# Substitutions in a minibinder against a DUF2019 protein

The target was a DUF2019 domain-containing protein from *Butyricimonas virosa*.

Target sequence: MRKIKNVEDALILFESNVDIIHECSKSGNYRKGNRAYDHVETIVKYLLENNAIESLKTFYESSDLYLRLSAAVYLAPLDSENCYKIIKEIMDADEGWASFDAKYTLKEWSKLSDPKVYDRILAK

Starting minibinder: MLKAAVEKMNAKKLVKFLKLVGGYSKPFQRAAKVLMEEIAEEGEDAKDEVSEFVEMMEELLEKSNPEAAKIFDKALEKVLKS

Computed backbone of the complex, before any changes:
């Protein structure tokens, strides 16, 4: 992944890599998808280091369910009530890979909404 | 069919299958961890949840990539031979 230039660039890269993860789930290109997942965590680390993680809220109203899900996952430690509602709506929509991931995300909710998630991302 | 094979597995085989599947991708790893915790709590009674996971995976993969579905077939064969 190329160097992140600023917060606006980080949001472009976040959306791009989330789209790669989604397409790779459909195609079975798991190596490429896992690499994109690692890129997303690097981008989230950048946003945390620059006190800009809340910029991911711009994706809360996206028509792309997988992008909404991914943003809600990384915002969960600080905006847990809203993120839970968003992820539950995605699960209840019962639409493809996004709803599949939302189901298992909610089953691990106590781990994903734990503020310690940010500590683990920052240590990468 | 992966569902029929899952229903024949004992708890040890279910865990082995889930570990192999979870090794393929980060999203599967999350599901595998959840399901292994359910096995630890319920034993073989968790088969319904594992069967549901497999059924959802087969449905999603049938439309997009039969080759990706073969990865699960390989994991199944390895478990049943052990």

Every structure and binding outcome described here was computed rather than measured.

## F53I

The first mutant replaced Phe53, which lay in the binder's fourth helix against the target's Phe100 and Tyr104. As far as binding went, F53I was predicted to be neutral, so the starting design remained the baseline. Isoleucine reached both rings, suggesting that a bulky aliphatic side chain could stand in for phenylalanine. Elsewhere, the binder's Tyr24 traded its hydrogen bond to target Asn34 for bonds to the backbone of target residues 26 to 28.

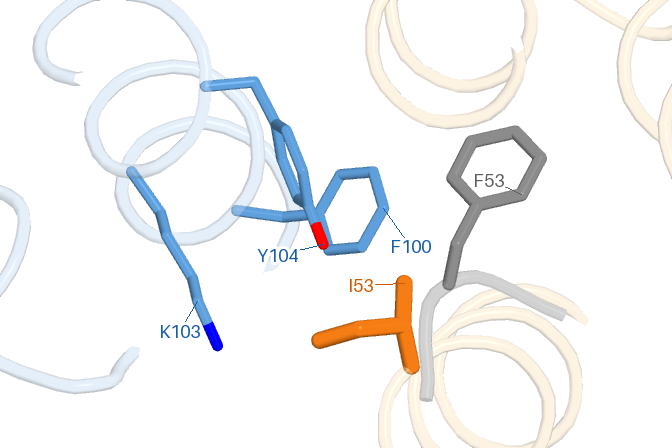
F53I beside target Phe100, Lys103 and Tyr104, with the old side chain gray, the new one orange and the target's residues blue. These views use one predicted model apiece and draw its polar contacts as dashes; the text counts only contacts that most of the models share.

## A31L

Ala31, in the binder's third helix, rested on the target's Tyr104. Judged against the baseline, A31L conferred no clear change in predicted binding and was dropped. Leucine also reached target Trp97 and Phe100, but the pose shifted and the binder's Ser25 and Phe28 left target Tyr30. The gains and losses may have cancelled.

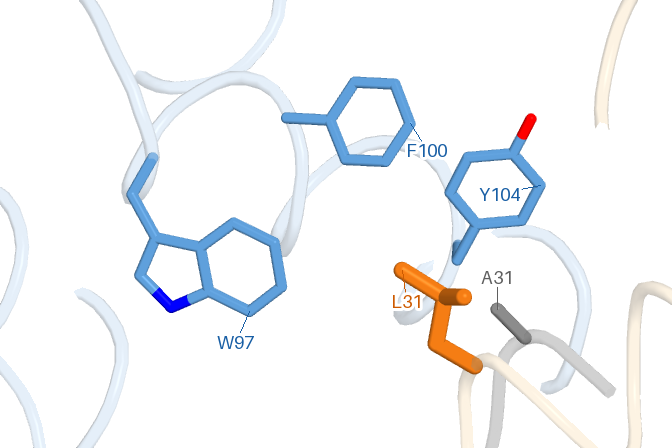
A31L with target Trp97, Phe100 and Tyr104.

## A68I

In the binder's fifth helix, Ala68 only grazed the target's Gly28 and Tyr30. The predicted verdict on A68I was neutral, and the baseline stood. Isoleucine settled against target Gly28 and Trp97 while the binder's Leu61 lost that same tryptophan, so the extra bulk seemed mainly to redistribute contacts.

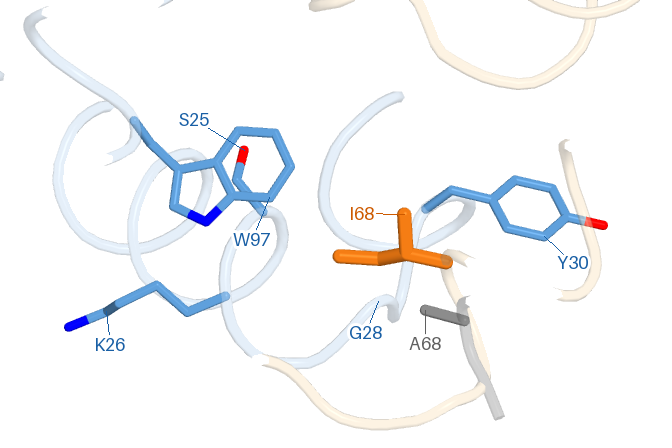
A68I with target Ser25, Lys26, Gly28, Tyr30 and Trp97.

## Y24Q

Tyr24, in the binder's second helix, leaned on the target's Tyr30 and formed a backbone hydrogen bond to its Asn34. Y24Q left predicted affinity about the same and was not kept. Glutamine gave up Tyr30 but preserved the bond to Asn34, which suggested that an aromatic ring was dispensable here.

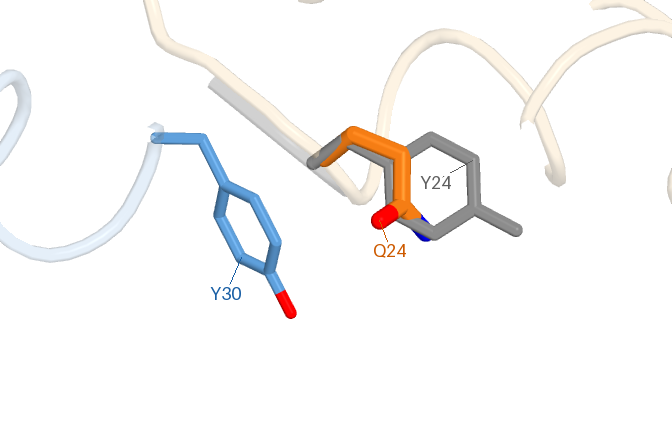
Y24Q with target Tyr30.

## L61M

The binder's Leu61, in helix 4, touched the target's Trp97. The L61M mutant was predicted to be probably indistinguishable from the baseline and was set aside. Methionine found no lasting partner on the target, so the leucine's contact had apparently contributed little.

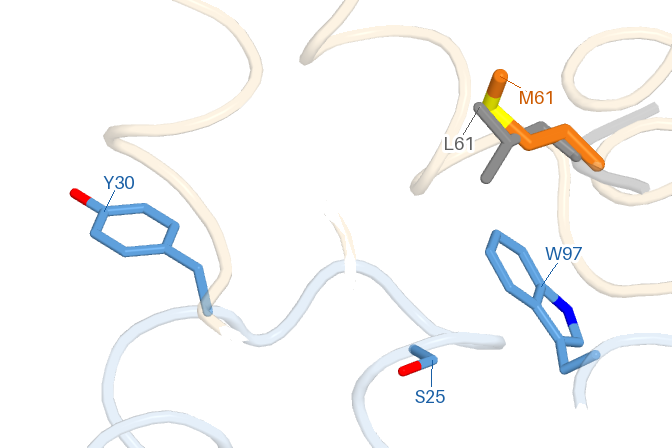
L61M with target Ser25, Tyr30 and Trp97.

## P27A

Pro27, near the start of the binder's third helix, made only glancing contact with the target's Asp101. For predicted binding, P27A was strongly beneficial, and this mutant became the baseline.

Alanine sat lightly among target Ser25, Tyr37, Trp97 and Asp101. The binder's Lys74 gained a hydrogen bond to target Tyr30, while its Phe28 lost that ring and its Leu61 lost target Trp97. These exchanges hardly explained so large a gain. Removing the proline ring restores a backbone NH and frees the main chain, which may have let the helix seat better.

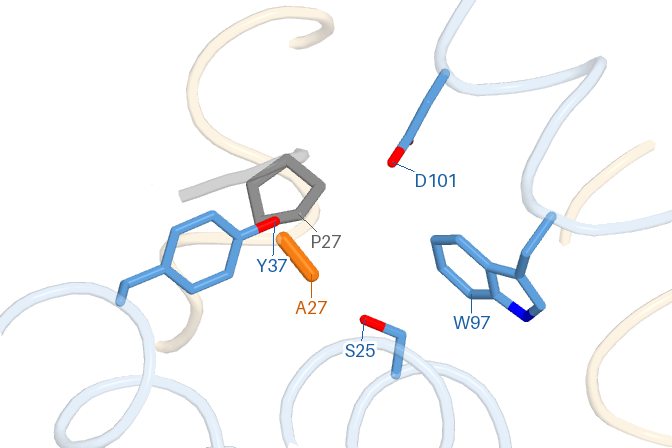
P27A with target Ser25, Tyr37, Trp97 and Asp101.

## K33Q

In the binder's third helix, Lys33 formed a salt bridge with the target's Glu108 but also lay near the like charge of its Lys111. Compared with the new baseline, K33Q made no real difference to predicted binding and was not retained. Glutamine merely brushed Glu108. Removing the charge took away an attraction and a repulsion together, perhaps in similar measure.

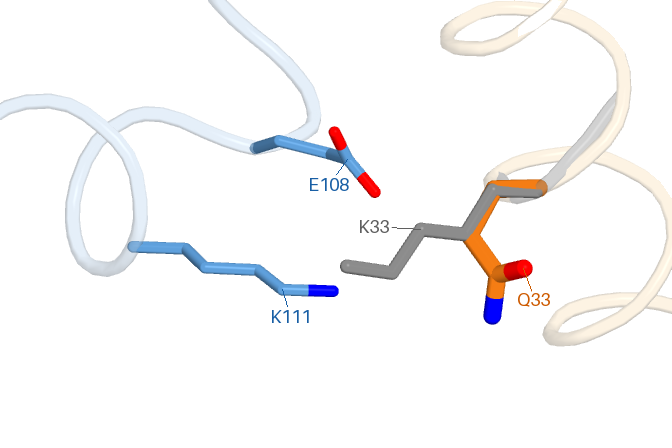
K33Q with target Glu108 and Lys111.

## F53K

This mutant put lysine in place of the binder's Phe53, against the target's Phe100 and Tyr104. The predicted verdict was strongly unfavorable, and F53K was discarded. The binder could not be placed with confidence, leaving no new contacts to interpret. A plausible cause was the cost of burying a charge against aromatic rings, with target Lys107 nearby.

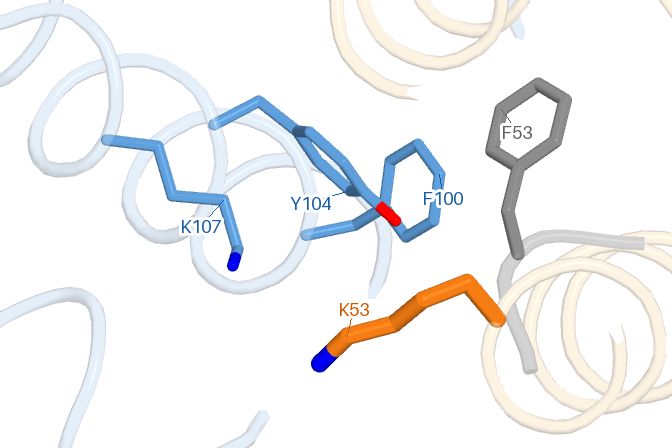
F53K with target Phe100, Tyr104 and Lys107.

## V34D

Val34, in the binder's third helix, nestled among the target's Tyr104, Lys107 and Glu108. V34D lowered predicted affinity sharply and was rejected. Aspartate made a salt bridge to Lys107 and still touched Tyr104, but the pose shifted and the binder's Tyr24 and Ser25 came off target Tyr30. The salt bridge probably could not repay the loss of nonpolar packing, especially with a carboxylate introduced near Glu108.

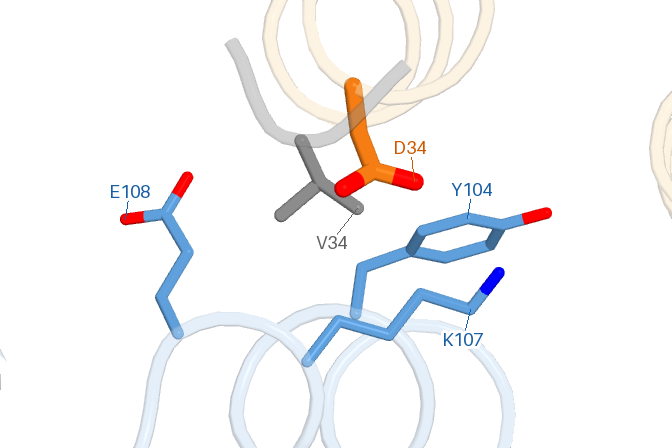
V34D with target Tyr104, Lys107 and Glu108.

## M56Y

In the baseline, Met56 of the binder's fourth helix lay on the target's Phe100. M56Y was flagged as probably looser in the prediction and was not kept. Tyrosine held the same contact and added none, while the binder's Ser25 lost target Tyr30. The contacts left the decline largely unexplained, though a rigid ring may have fitted less well than flexible methionine.

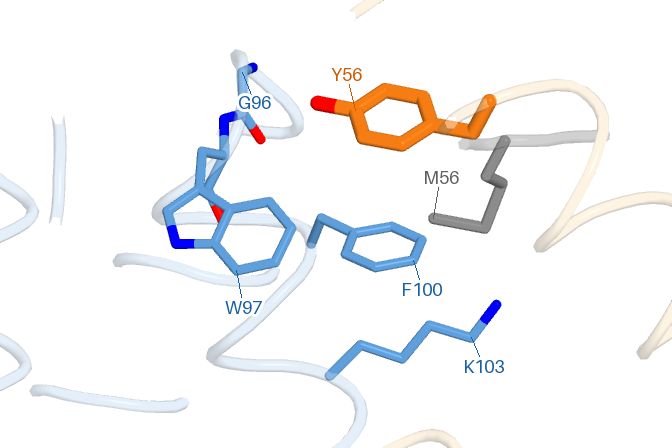
M56Y with target Gly96, Trp97, Phe100 and Lys103.

## V34A

Here alanine replaced the binder's Val34, the neighbor of target Tyr104, Lys107 and Glu108. As far as modelled binding went, V34A was detrimental, and valine stayed. Alanine reached only Lys107, the pose shifted, and the binder's Tyr24 slid from target Tyr30 toward Ser27 and Gly28. Taken with the aspartate mutant, this suggested that the site needed enough nonpolar bulk to hold the helix in place.

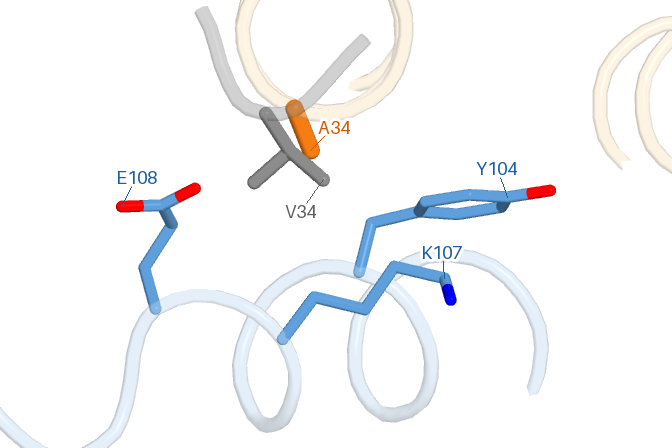
V34A with target Tyr104, Lys107 and Glu108.

## A27S

The binder's Ala27 lay in light contact with the target's Ser25, Tyr37, Trp97 and Asp101. Against the baseline, A27S conferred diminished predicted binding and was dropped. Serine donated or accepted a hydrogen bond at target Ser25, but the binder's Tyr24 lost target Tyr30. A hydroxyl is costly to strip of water and serine favors helices less than alanine, so a small, nonpolar helix former seemed the best fit.

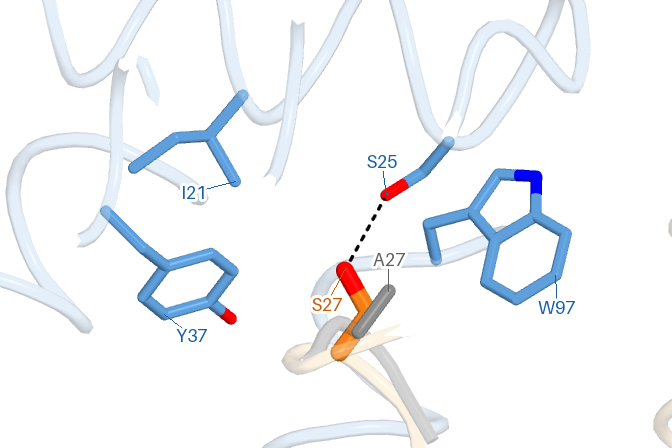
A27S with target Ile21, Ser25, Tyr37 and Trp97.

## F53V

Valine next replaced the binder's Phe53, still lying against target Phe100 and Tyr104. The computed verdict on F53V was heavily unfavorable, and the baseline was unchanged. Valine touched both rings, but the binder's Tyr24 lost target Tyr30 and Asn34. It may have been too small to fill a space that isoleucine could, although isoleucine had been tested before P27A.

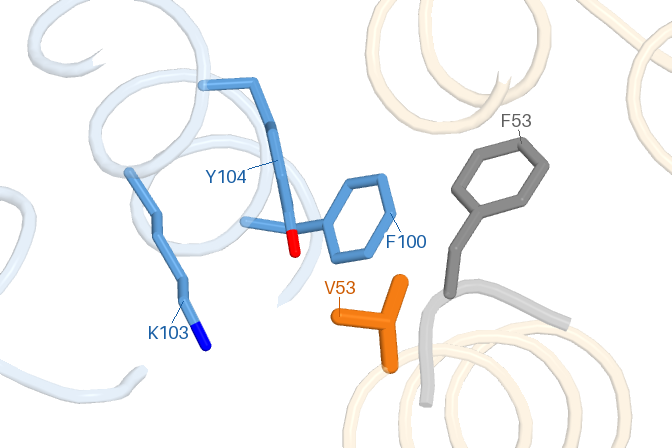
F53V with target Phe100, Lys103 and Tyr104.

## S25A

Ser25, in the loop before the binder's third helix, rested against the target's Tyr30. S25A reduced predicted affinity and was not carried forward. Alanine only skimmed target Tyr30 and Asn34, and the binder's Phe53 lost target Tyr104. Serine often caps the start of a helix, so its hydroxyl may have helped shape this turn.

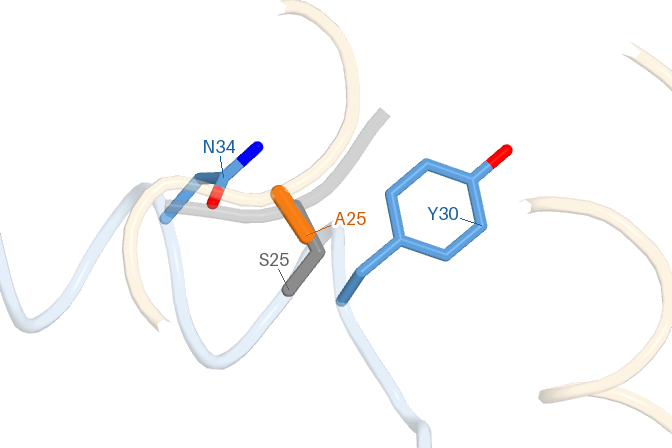
S25A with target Tyr30 and Asn34.

## F53Y

This substitution added a hydroxyl to the binder's Phe53, beside target Phe100 and Tyr104. The prediction marked F53Y as probably much looser than the baseline, and phenylalanine stayed. Tyrosine kept both contacts, though the binder's Met57 lost target Phe100. The hydroxyl may have been crowded or buried without a partner. Together, the variants at this position pointed to a need for a sizeable, wholly nonpolar side chain.

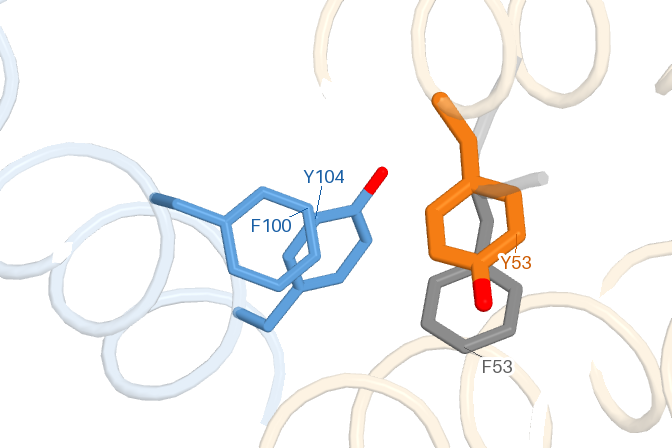
F53Y with target Phe100 and Tyr104.

## F28H

In the baseline, Phe28 of the binder's third helix lay against the target's Trp97 and Phe100. For predicted binding, F28H was beneficial, and it joined P27A in the baseline.

Histidine kept only Trp97. The binder's Leu61 regained that tryptophan, its Glu49 formed a salt bridge with target Lys107, and its Lys26 drew against target Asp38, while its Ile71 and Lys74 left target Tyr30. A smaller, more polar ring may have let neighboring residues settle better, but the contacts gave no single clear cause.

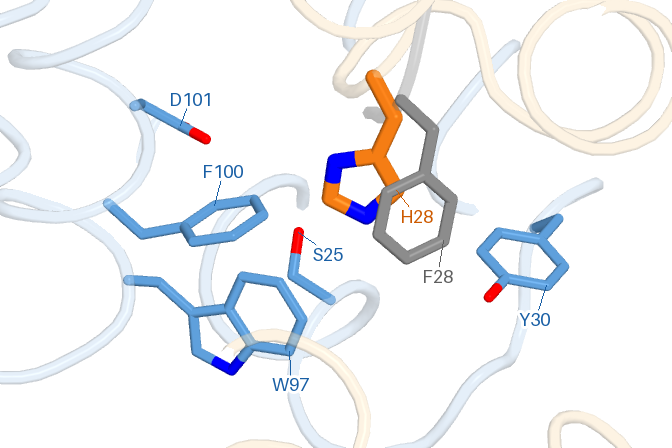
F28H with target Ser25, Tyr30, Trp97, Phe100 and Asp101.

## Y24M

Methionine replaced the binder's Tyr24, which still touched target Tyr30 and made the backbone hydrogen bond to Asn34. Judged against the baseline, Y24M conferred improved predicted binding and was kept. Both interactions persisted, so the contacts did not account for the gain. A flexible, nonpolar chain may have fitted Tyr30 better than tyrosine did, whereas glutamine, on the starting design, had lost that contact.

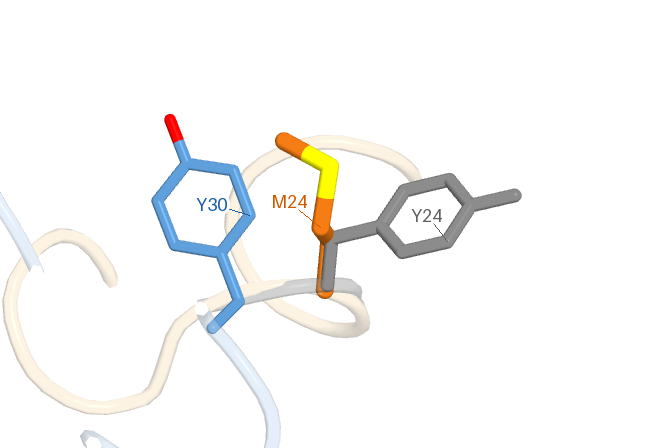
Y24M with target Tyr30.

## The final design

The best design combined P27A, F28H and Y24M. It had a confidently modelled interface and was predicted to bind far better than the start.

Final sequence: MLKAAVEKMNAKKLVKFLKLVGGMSKAHQRAAKVLMEEIAEEGEDAKDEVSEFVEMMEELLEKSNPEAAKIFDKALEKVLKS

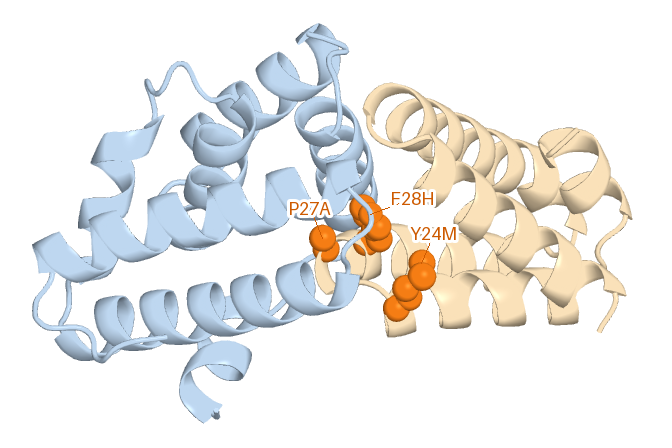
The final complex, with the target pale blue, the binder pale orange and the side chains that differ from the start as orange spheres.

## What this target wants from a binder

The predictions favored nonpolar coverage of the target's Trp97, Phe100 and Tyr104, supplied mainly by the binder's Ala31, Leu35, Phe53, Met56, Met57 and Leu60. Position 53 was especially demanding: phenylalanine served and isoleucine was tolerated on the starting design, but smaller, hydroxylated or charged replacements fared badly. Methionine was preferred to tyrosine at 56, and valine to alanine or aspartate at 34, beside target Lys107 and Glu108.

Around the target's Tyr30, Asn34 and Trp97, the models favored flexible methionine at binder position 24, serine at 25, alanine rather than proline or serine at 27, and histidine over phenylalanine at 28. Salt bridges bordered the interface, pairing binder Lys26 with target Asp38, Arg30 with Glu108, Glu38 and Glu41 with Lys111, and Glu52 with Lys103, though none of these was tested by substitution.

The predictions argued against adding polar groups at binder positions 27, 34 and 53, even where a new hydrogen bond or salt bridge formed, and against shrinking 34 or 53 too far. Extra bulk at 31 or 68 added local contacts but no predicted affinity.